# Side-chain replacements in a minibinder against YcnE

The target was the monooxygenase YcnE.

Target sequence: MLIVHAKLPILPEKREEFLGAVTGLIEASNAEEGVLSYRLFESVDTPNEFLMFEHYVDDAALTTHLQSPHFQAAGGALGGWLSGPPSVTKHEAGEGVDVPLG

Starting binder sequence: SLEAFRRLPPAKQEKIKNLANGIATGMMINDDYYPKMIARTREAGEADAEAKVRQLKAEHRAKMEKLTRKFREGLAEIINN

In silico complex, binder last:
Amino acid sequence: MLIVHAKLPILPEKREEFLGAVTGLIEASNAEEGVLSYRLFESVDTPNEFLMFEHYVDDAALTTHLQSPHFQAAGGALGGWLSGPPSVTKHEAGEGVDVPLG
Amino acid sequence: SLEAFRRLPPAKQEKIKNLANGIATGMMINDDYYPKMIARTREAGEADAEAKVRQLKAEHRAKMEKLTRKFREGLAEIINN
């Protein structure tokens, strides 16, 4: 399983345009068979710092996503919204284990 | 080479494809970001705009060089492990 963190610093004046555009990206990405989760979060203490939290079944699923029309379109538009370069990390992970909190 | 690639285990072939697509994505994003930031810097019209533009161009070149280095290092790591 792969976990990907895409940290996206967004210009305050482009926030609404960014959020409007990524709705389609999120929907299409969650429809991909090899995508286990594709969710956007925002830092509550640092406004306009977003995290796309992504789970893929394997490397082939990630490759399929990076080559998809919906990813390519979003990647082509992203530079206009960014306040700085994005930071993307990939993590190889085993199956998640529940932490017994009740 | 293509023939050397085809002799690698399928798992390594997939990791190399993942690496190449990730690097290409990074290049696409930086090749989009920097020209747009340069245009904004010039449109703002501040007295130091051209100095900021030179700095942005240098950062862009450095990012592209770093991506190229990461590709070479990542490729060697996949092949040798």
């Amino acid at each position: 399983m792969l976990i990907v963190h895409a940290k996206l610093p967004i210009l305050p004046e482009k926030r609404e345009e960014f959020l409007g555009a990524v709705t389609g990206l999120i929907e299409a990405s969650n429809a991909e068979e090899g995508v286990l989760s594709y969710r956007l979060f925002e830092s509550v203490d640092t406004p306009n710092e977003f995290l796309m939290f992504e789970h893929y079944v394997d490397d082939a699923a990630l490759t399929t996503h990076l080559q998809s029309p919906h990813f390519q379109a979003a990647g082509g538009a992203l530079g206009g919204w960014l306040s700085g370069p994005p930071s993307v990390t990939k993590h190889e992970a085993g199956e998640g284990v529940d932490v017994p909190l009740g | 080479s293509l023939e050397a690639f085809r002799r690698l285990p399928p798992a390594k072939q997939e990791k190399i494809k993942n690496l190449a697509n990730g690097i290409a994505t990074g290049m696409m994003i930086n090749d989009d970001y920097y020209p747009k930031m340069i245009a904004r810097t010039r449109e703002a019209g501040e007295a130091d705009a051209e100095a900021k533009v030179r700095q942005l161009k240098a950062e862009h070149r450095a990012k592209m060089e770093k991506l190229t280095r990461k590709f070479r290092e990542g490729l060697a790591e996949i092949i040798n492990n």

Every structure and outcome here reflects a computed view of the interface, and none was measured in a laboratory.

## Design 1: M28→H/K36→Q

The binder replacements M28→H/K36→Q were predicted to destabilize the complex severely relative to the start. From the binder's second helix, M28 had rested against target G75, and K36 against target G80. Glycines leave the backbone exposed, and long, flexible side chains may have covered it better. The variant could not be placed reliably, however, and neither replacement was tested alone.

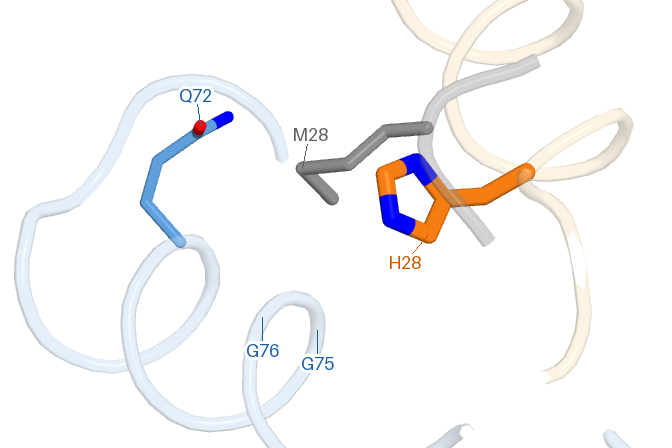
M28→H overlaid on the earlier pose near target Q72, G75 and G76, with the old side chain gray, the new one orange and target residues blue. These views use one predicted model apiece and draw its polar contacts as dashes; some don't hold up in repeat predictions, and the text doesn't count them.

## Design 2: K15→Q/M37→Y

With K15→Q/M37→Y, binding was predicted to weaken greatly against the start. Binder K15 had formed salt bridges with target D59 and E92, while M37 had only grazed target L82. No dependable pose emerged. Neutral glutamine cannot form salt bridges, but the bulkier tyrosine could also have been responsible.

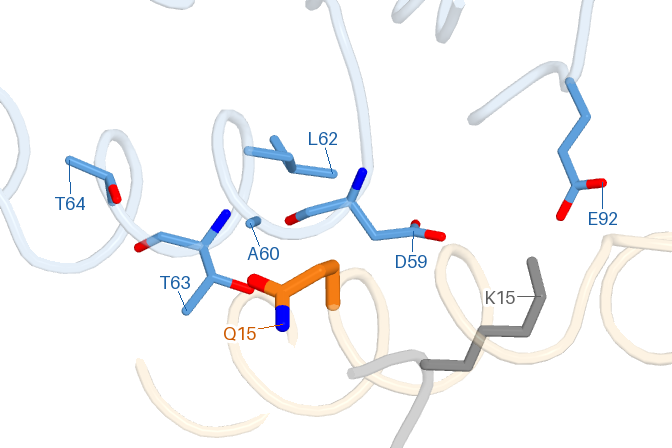
K15→Q overlaid on the earlier pose near target D59, T63 and E92.

## Design 3: N21→T/K36→N

N21→T/K36→N was predicted to weaken binding, leaving the start as the running best. Binder N21 had lain against target L66 and Q67 and hydrogen-bonded to the latter, and K36 had reached target G80. The variant's placement was uncertain, so its contacts offered no explanation.

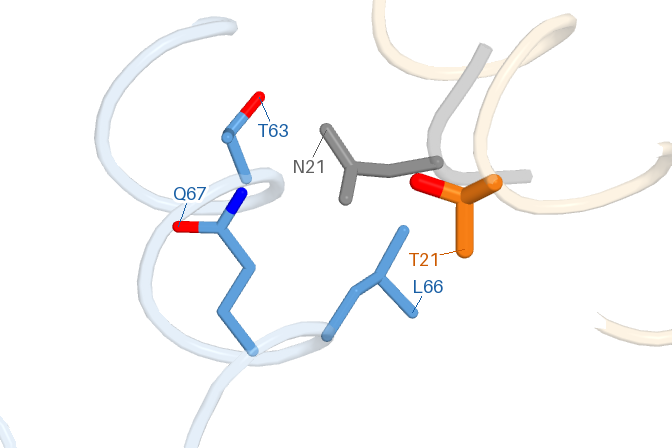
N21→T overlaid on the earlier pose beside target T63, L66 and Q67.

## Design 4: N30→V/Y33→S

The pair N30→V/Y33→S was predicted to destabilize the starting complex. Binder N30 had made no lasting contact, whereas Y33 had covered target loop residues L82, G84 and P85. Serine probably left that patch bare, although there was no reliable pose to confirm it.

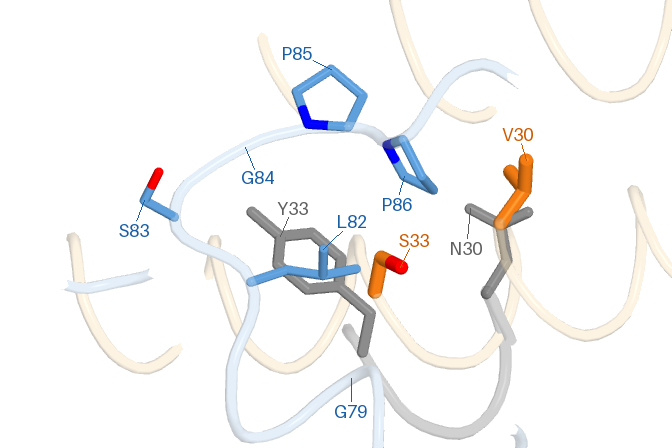
Y33→S and N30→V near target L82, G84, P85 and P86.

## Design 5: N21→H/I29→M

After N21→H/I29→M, binding was predicted to weaken relative to the start. The replacements altered the binder residue bonded to target Q67 and the one touching target P86. Either new shape might have fitted poorly, but the modelled arrangement was too uncertain to say which.

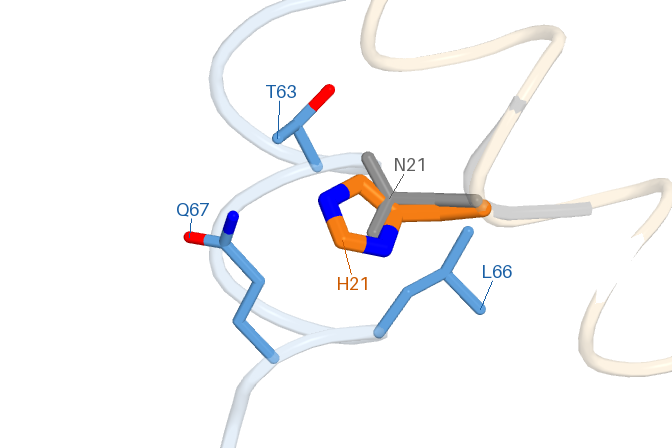
N21→H beside target T63, L66 and Q67.

## Design 6: D32→H/R40→S

D32→H/R40→S was predicted to destabilize the complex, and the start was retained. Binder D32 and R40 had hydrogen-bonded to the target backbone at G79 and G80, respectively, and R40 had also touched target L11. The new contacts could not be established, though serine was probably too short to stand in for arginine.

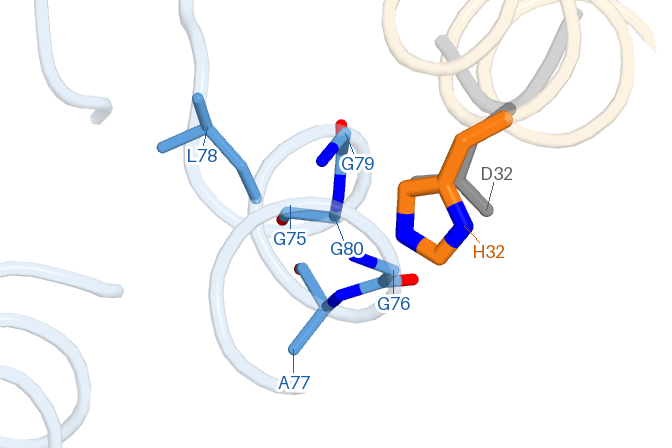
D32→H overlaid on the earlier pose near target G76, G79 and G80.

## Design 7: N21→M

On its own, N21→M was predicted to weaken binding compared with the start. Methionine lacks the amide that had bonded to target Q67, so the position may have needed a polar or shorter side chain. No trustworthy pose was available to check that inference.

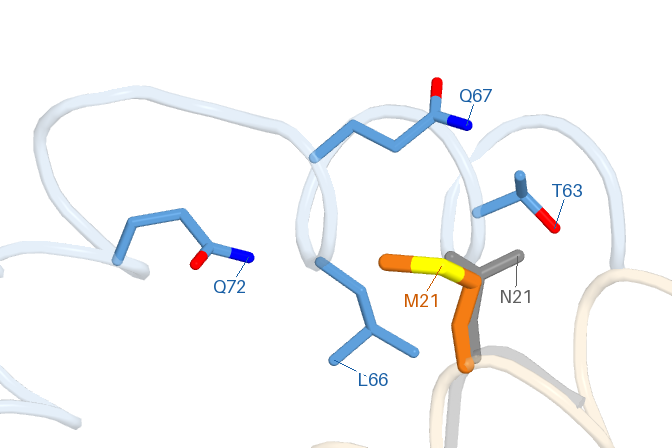
N21→M among target T63, L66, Q67 and Q72.

## Design 8: G22→Q/G26→M

G22→Q/G26→M was predicted to stabilize the complex greatly, and this design became the running best. Binder G22 had only brushed target L66, and G26 had had no consistent partner. Q22 now hydrogen-bonded to target D59 and K90 and lay against L62 and L66, while M26 reached V88 on a target strand.

Nearby, binder N18 gained a hydrogen bond to target T63, N21 settled against that same residue, and T25 met target L66. Binder E14 lost its contacts with target D59 and A60, and K15 its salt bridge to target E92. The new side chains probably filled empty space and may also have steadied the helix, which glycine tends to loosen. Their separate contributions remained unknown.

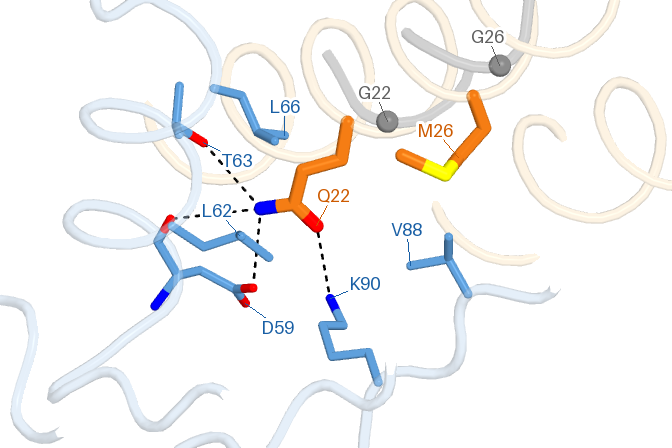
G22→Q and G26→M facing target D59, L62, L66, V88 and K90.

## Design 9: D32→N

D32→N was predicted to leave binding essentially unchanged and was not carried forward. The side chain's hydrogen bond moved along the target backbone from G79 to G76. Binder M28 gained contact with target G75, while K36 lost contact with target G79. This even exchange suggested that the negative charge was dispensable.

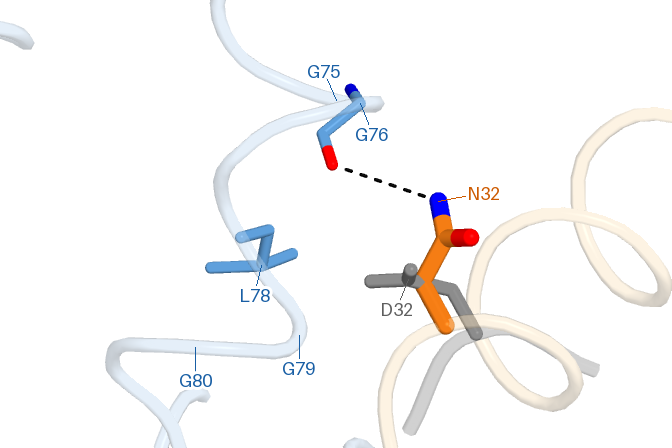
D32→N near target G75, G76 and G79.

## Design 10: N30→W/K36→N

With N30→W/K36→N, binding was predicted to strengthen, and both replacements entered the running best. Where binder N30 had found no steady partner, W30 lay against target P85 and P86. Position 36 touched target G79 both before and after. Aromatic faces pair well with proline rings, which offered a plausible explanation, although no design isolated the tryptophan.

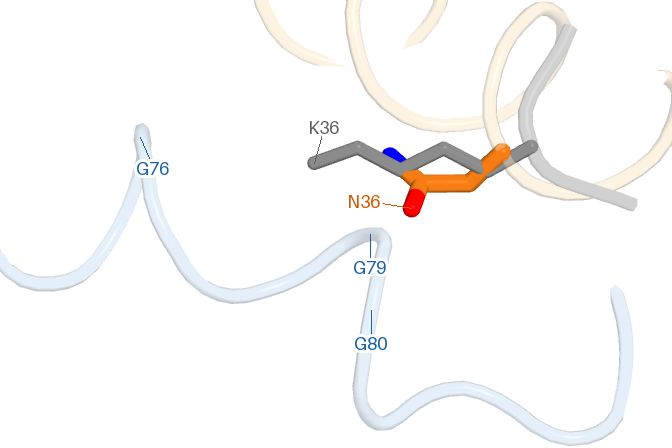
K36→N near target G76, G79 and G80.

## Design 11: D32→G/Y34→P

D32→G/Y34→P was predicted to destabilize the complex sharply against the running best. Binder G32 merely skimmed target G79, where D32 had bonded to the backbone, and position 34 made no steady contact in either form. Binder N36 lost its contact with G79, and R40 traded a backbone hydrogen bond at target L82 for a salt bridge with target E13. Glycine and proline both disfavor helices, so the pair may have distorted this binding segment.

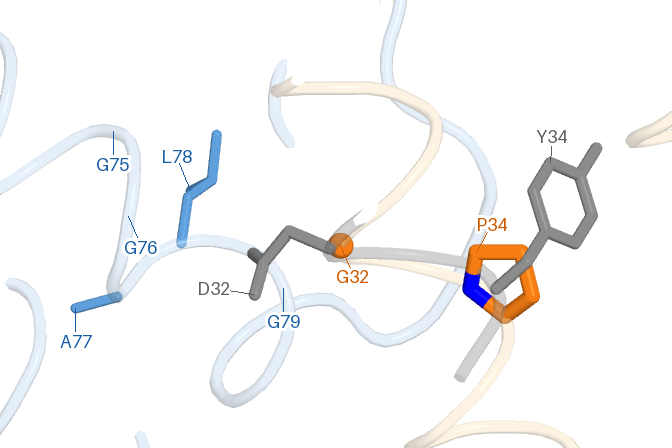
D32→G and Y34→P with target G75, G76, L78 and G79.

## Design 12: N21→I/Y33→M

The combination N21→I/Y33→M was predicted to weaken binding greatly and was dropped. In the running best, N21 had touched target T63 and Q67, and Y33 had spread across target L82, G84, P85 and P86. The variant had no reliable placement. Losing the polar amide, the aromatic ring or both could have accounted for the result.

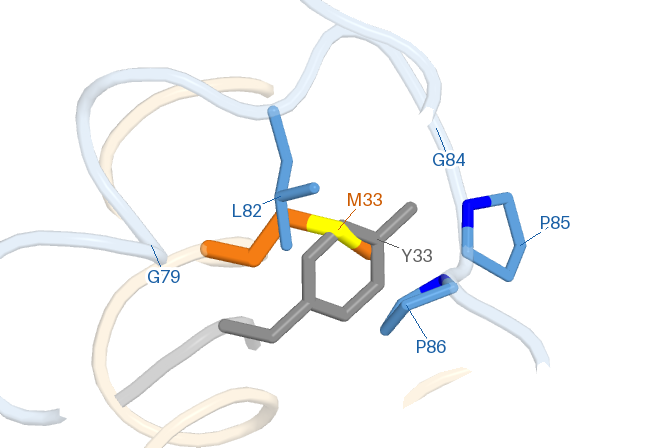
Y33→M near target L82, G84, P85 and P86.

## Design 13: Q22→E

Predicted stability stayed about level with Q22→E, so the running best kept glutamine. Binder Q22 had hydrogen-bonded to target D59 and K90. E22 still touched target L62 and formed a salt bridge with K90, but sat close to the negative D59, and binder M26 lost contact with target V88. Attraction and repulsion may have roughly cancelled.

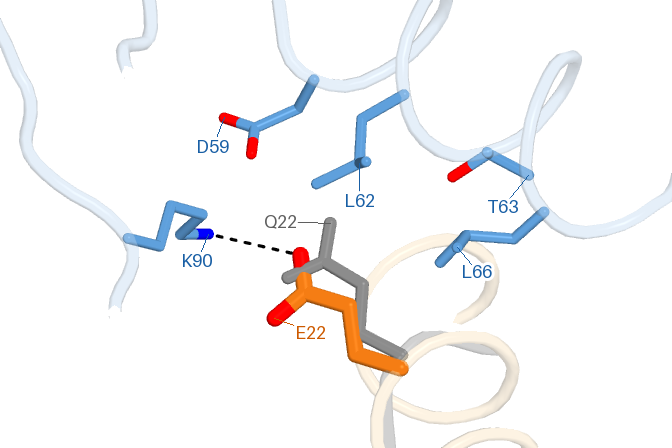
Q22→E among target D59, L62 and K90.

## Design 14: Y33→T

The single replacement Y33→T was predicted to destabilize the complex severely relative to the running best. Tyrosine had covered target L82, G84, P85 and P86, whereas threonine scarcely reached G79 and L82. Binder M37 picked up target G84 and P85, and Q22 added a hydrogen bond to target T63, but these did not compensate. The loop appeared to need the broad ring.

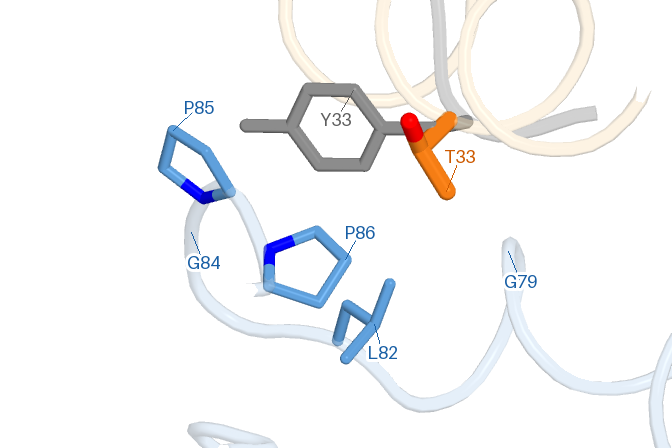
Y33→T beside target G79, L82, G84, P85 and P86.

## Design 15: N18→I/Y33→M

After N18→I/Y33→M, binding was predicted to weaken sharply, and the running best stood. Binder N18 had touched target D59 and hydrogen-bonded to T63, a bond that an isoleucine side chain cannot make. Methionine also removed the ring covering the target loop. Without a credible pose or single replacements, these possible causes could not be separated.

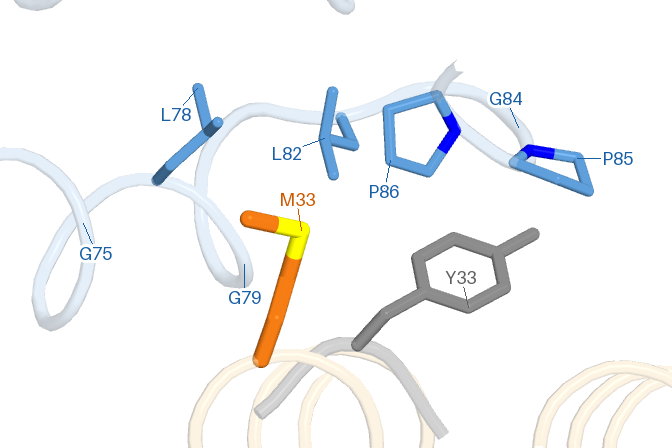
Y33→M with target G79, L82, G84, P85 and P86.

## Design 16: N21→T

N21→T was predicted to strengthen binding and was kept in the running best. Binder N21 had touched target T63 and Q67. T21 held those contacts, added target L66 and hydrogen-bonded to Q67. Its methyl and hydroxyl groups probably suited this partly nonpolar, partly polar site.

N21→T/K36→N had fared worse than the start in design 3, yet both replacements were now present. Their effect apparently depended on the surrounding interface, which had since acquired binder Q22, M26 and W30.

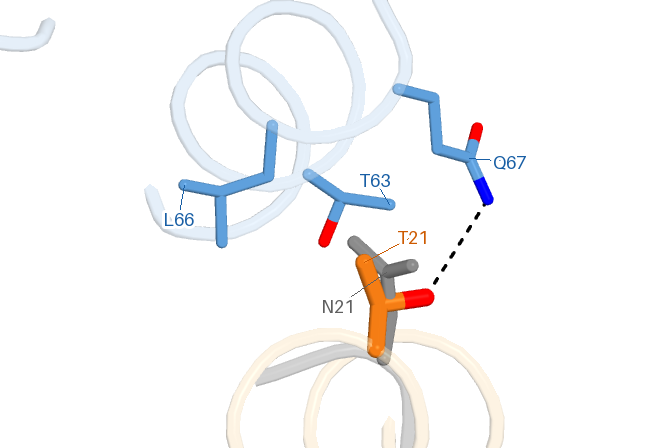
N21→T beside target T63, L66 and Q67.

## The overall best design

Design 16 was the best overall. It carried N21→T/G22→Q/G26→M/N30→W/K36→N and was predicted to stabilize the complex greatly over the start, with a confidently modelled interface.

Final binder sequence: SLEAFRRLPPAKQEKIKNLATQIATMMMIWDDYYPNMIARTREAGEADAEAKVRQLKAEHRAKMEKLTRKFREGLAEIINN

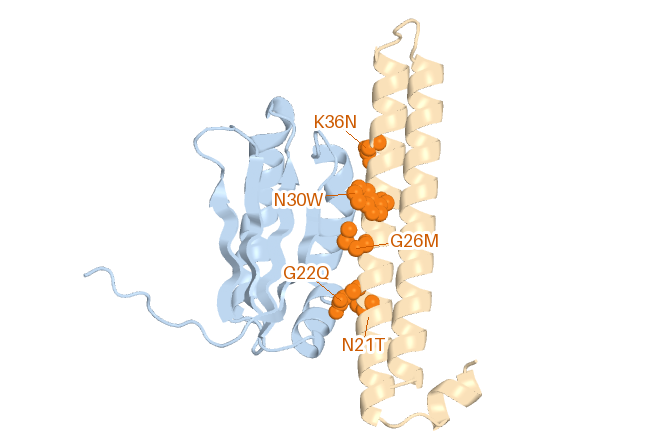
The whole final complex, with the target pale blue, the binder pale orange and side chains that differ from the start as orange spheres.

## What the predictions favored

The binder's second helix carried the interface. Toward its beginning, the predictions favored hydrogen-bonding side chains: N18 for target T63, a compact T21 for target Q67, and Q22 between target D59 and K90, where glutamate brought no advantage. In the middle, the preferred design supplied nonpolar surface, with T25 against target L66 and F71, M26 against target V88, and M28 over target G75.

At the target loop from L82 to P86, the predictions favored aromatic rings. The evidence was direct for binder Y33, while W30 came only as part of a pair. Binder D32 and R40 bonded to the target backbone at G79 and L82, with N36 also touching G79, and asparagine served about equally at position 32.

The predictions argued most clearly against shrinking binder Y33 and, in the starting design, against methionine at 21. Paired replacements also cautioned against leaving glycines at 22 and 26, introducing glycine and proline into the binding helix, and exchanging the polar side chains at 18 or 21 for purely hydrophobic ones.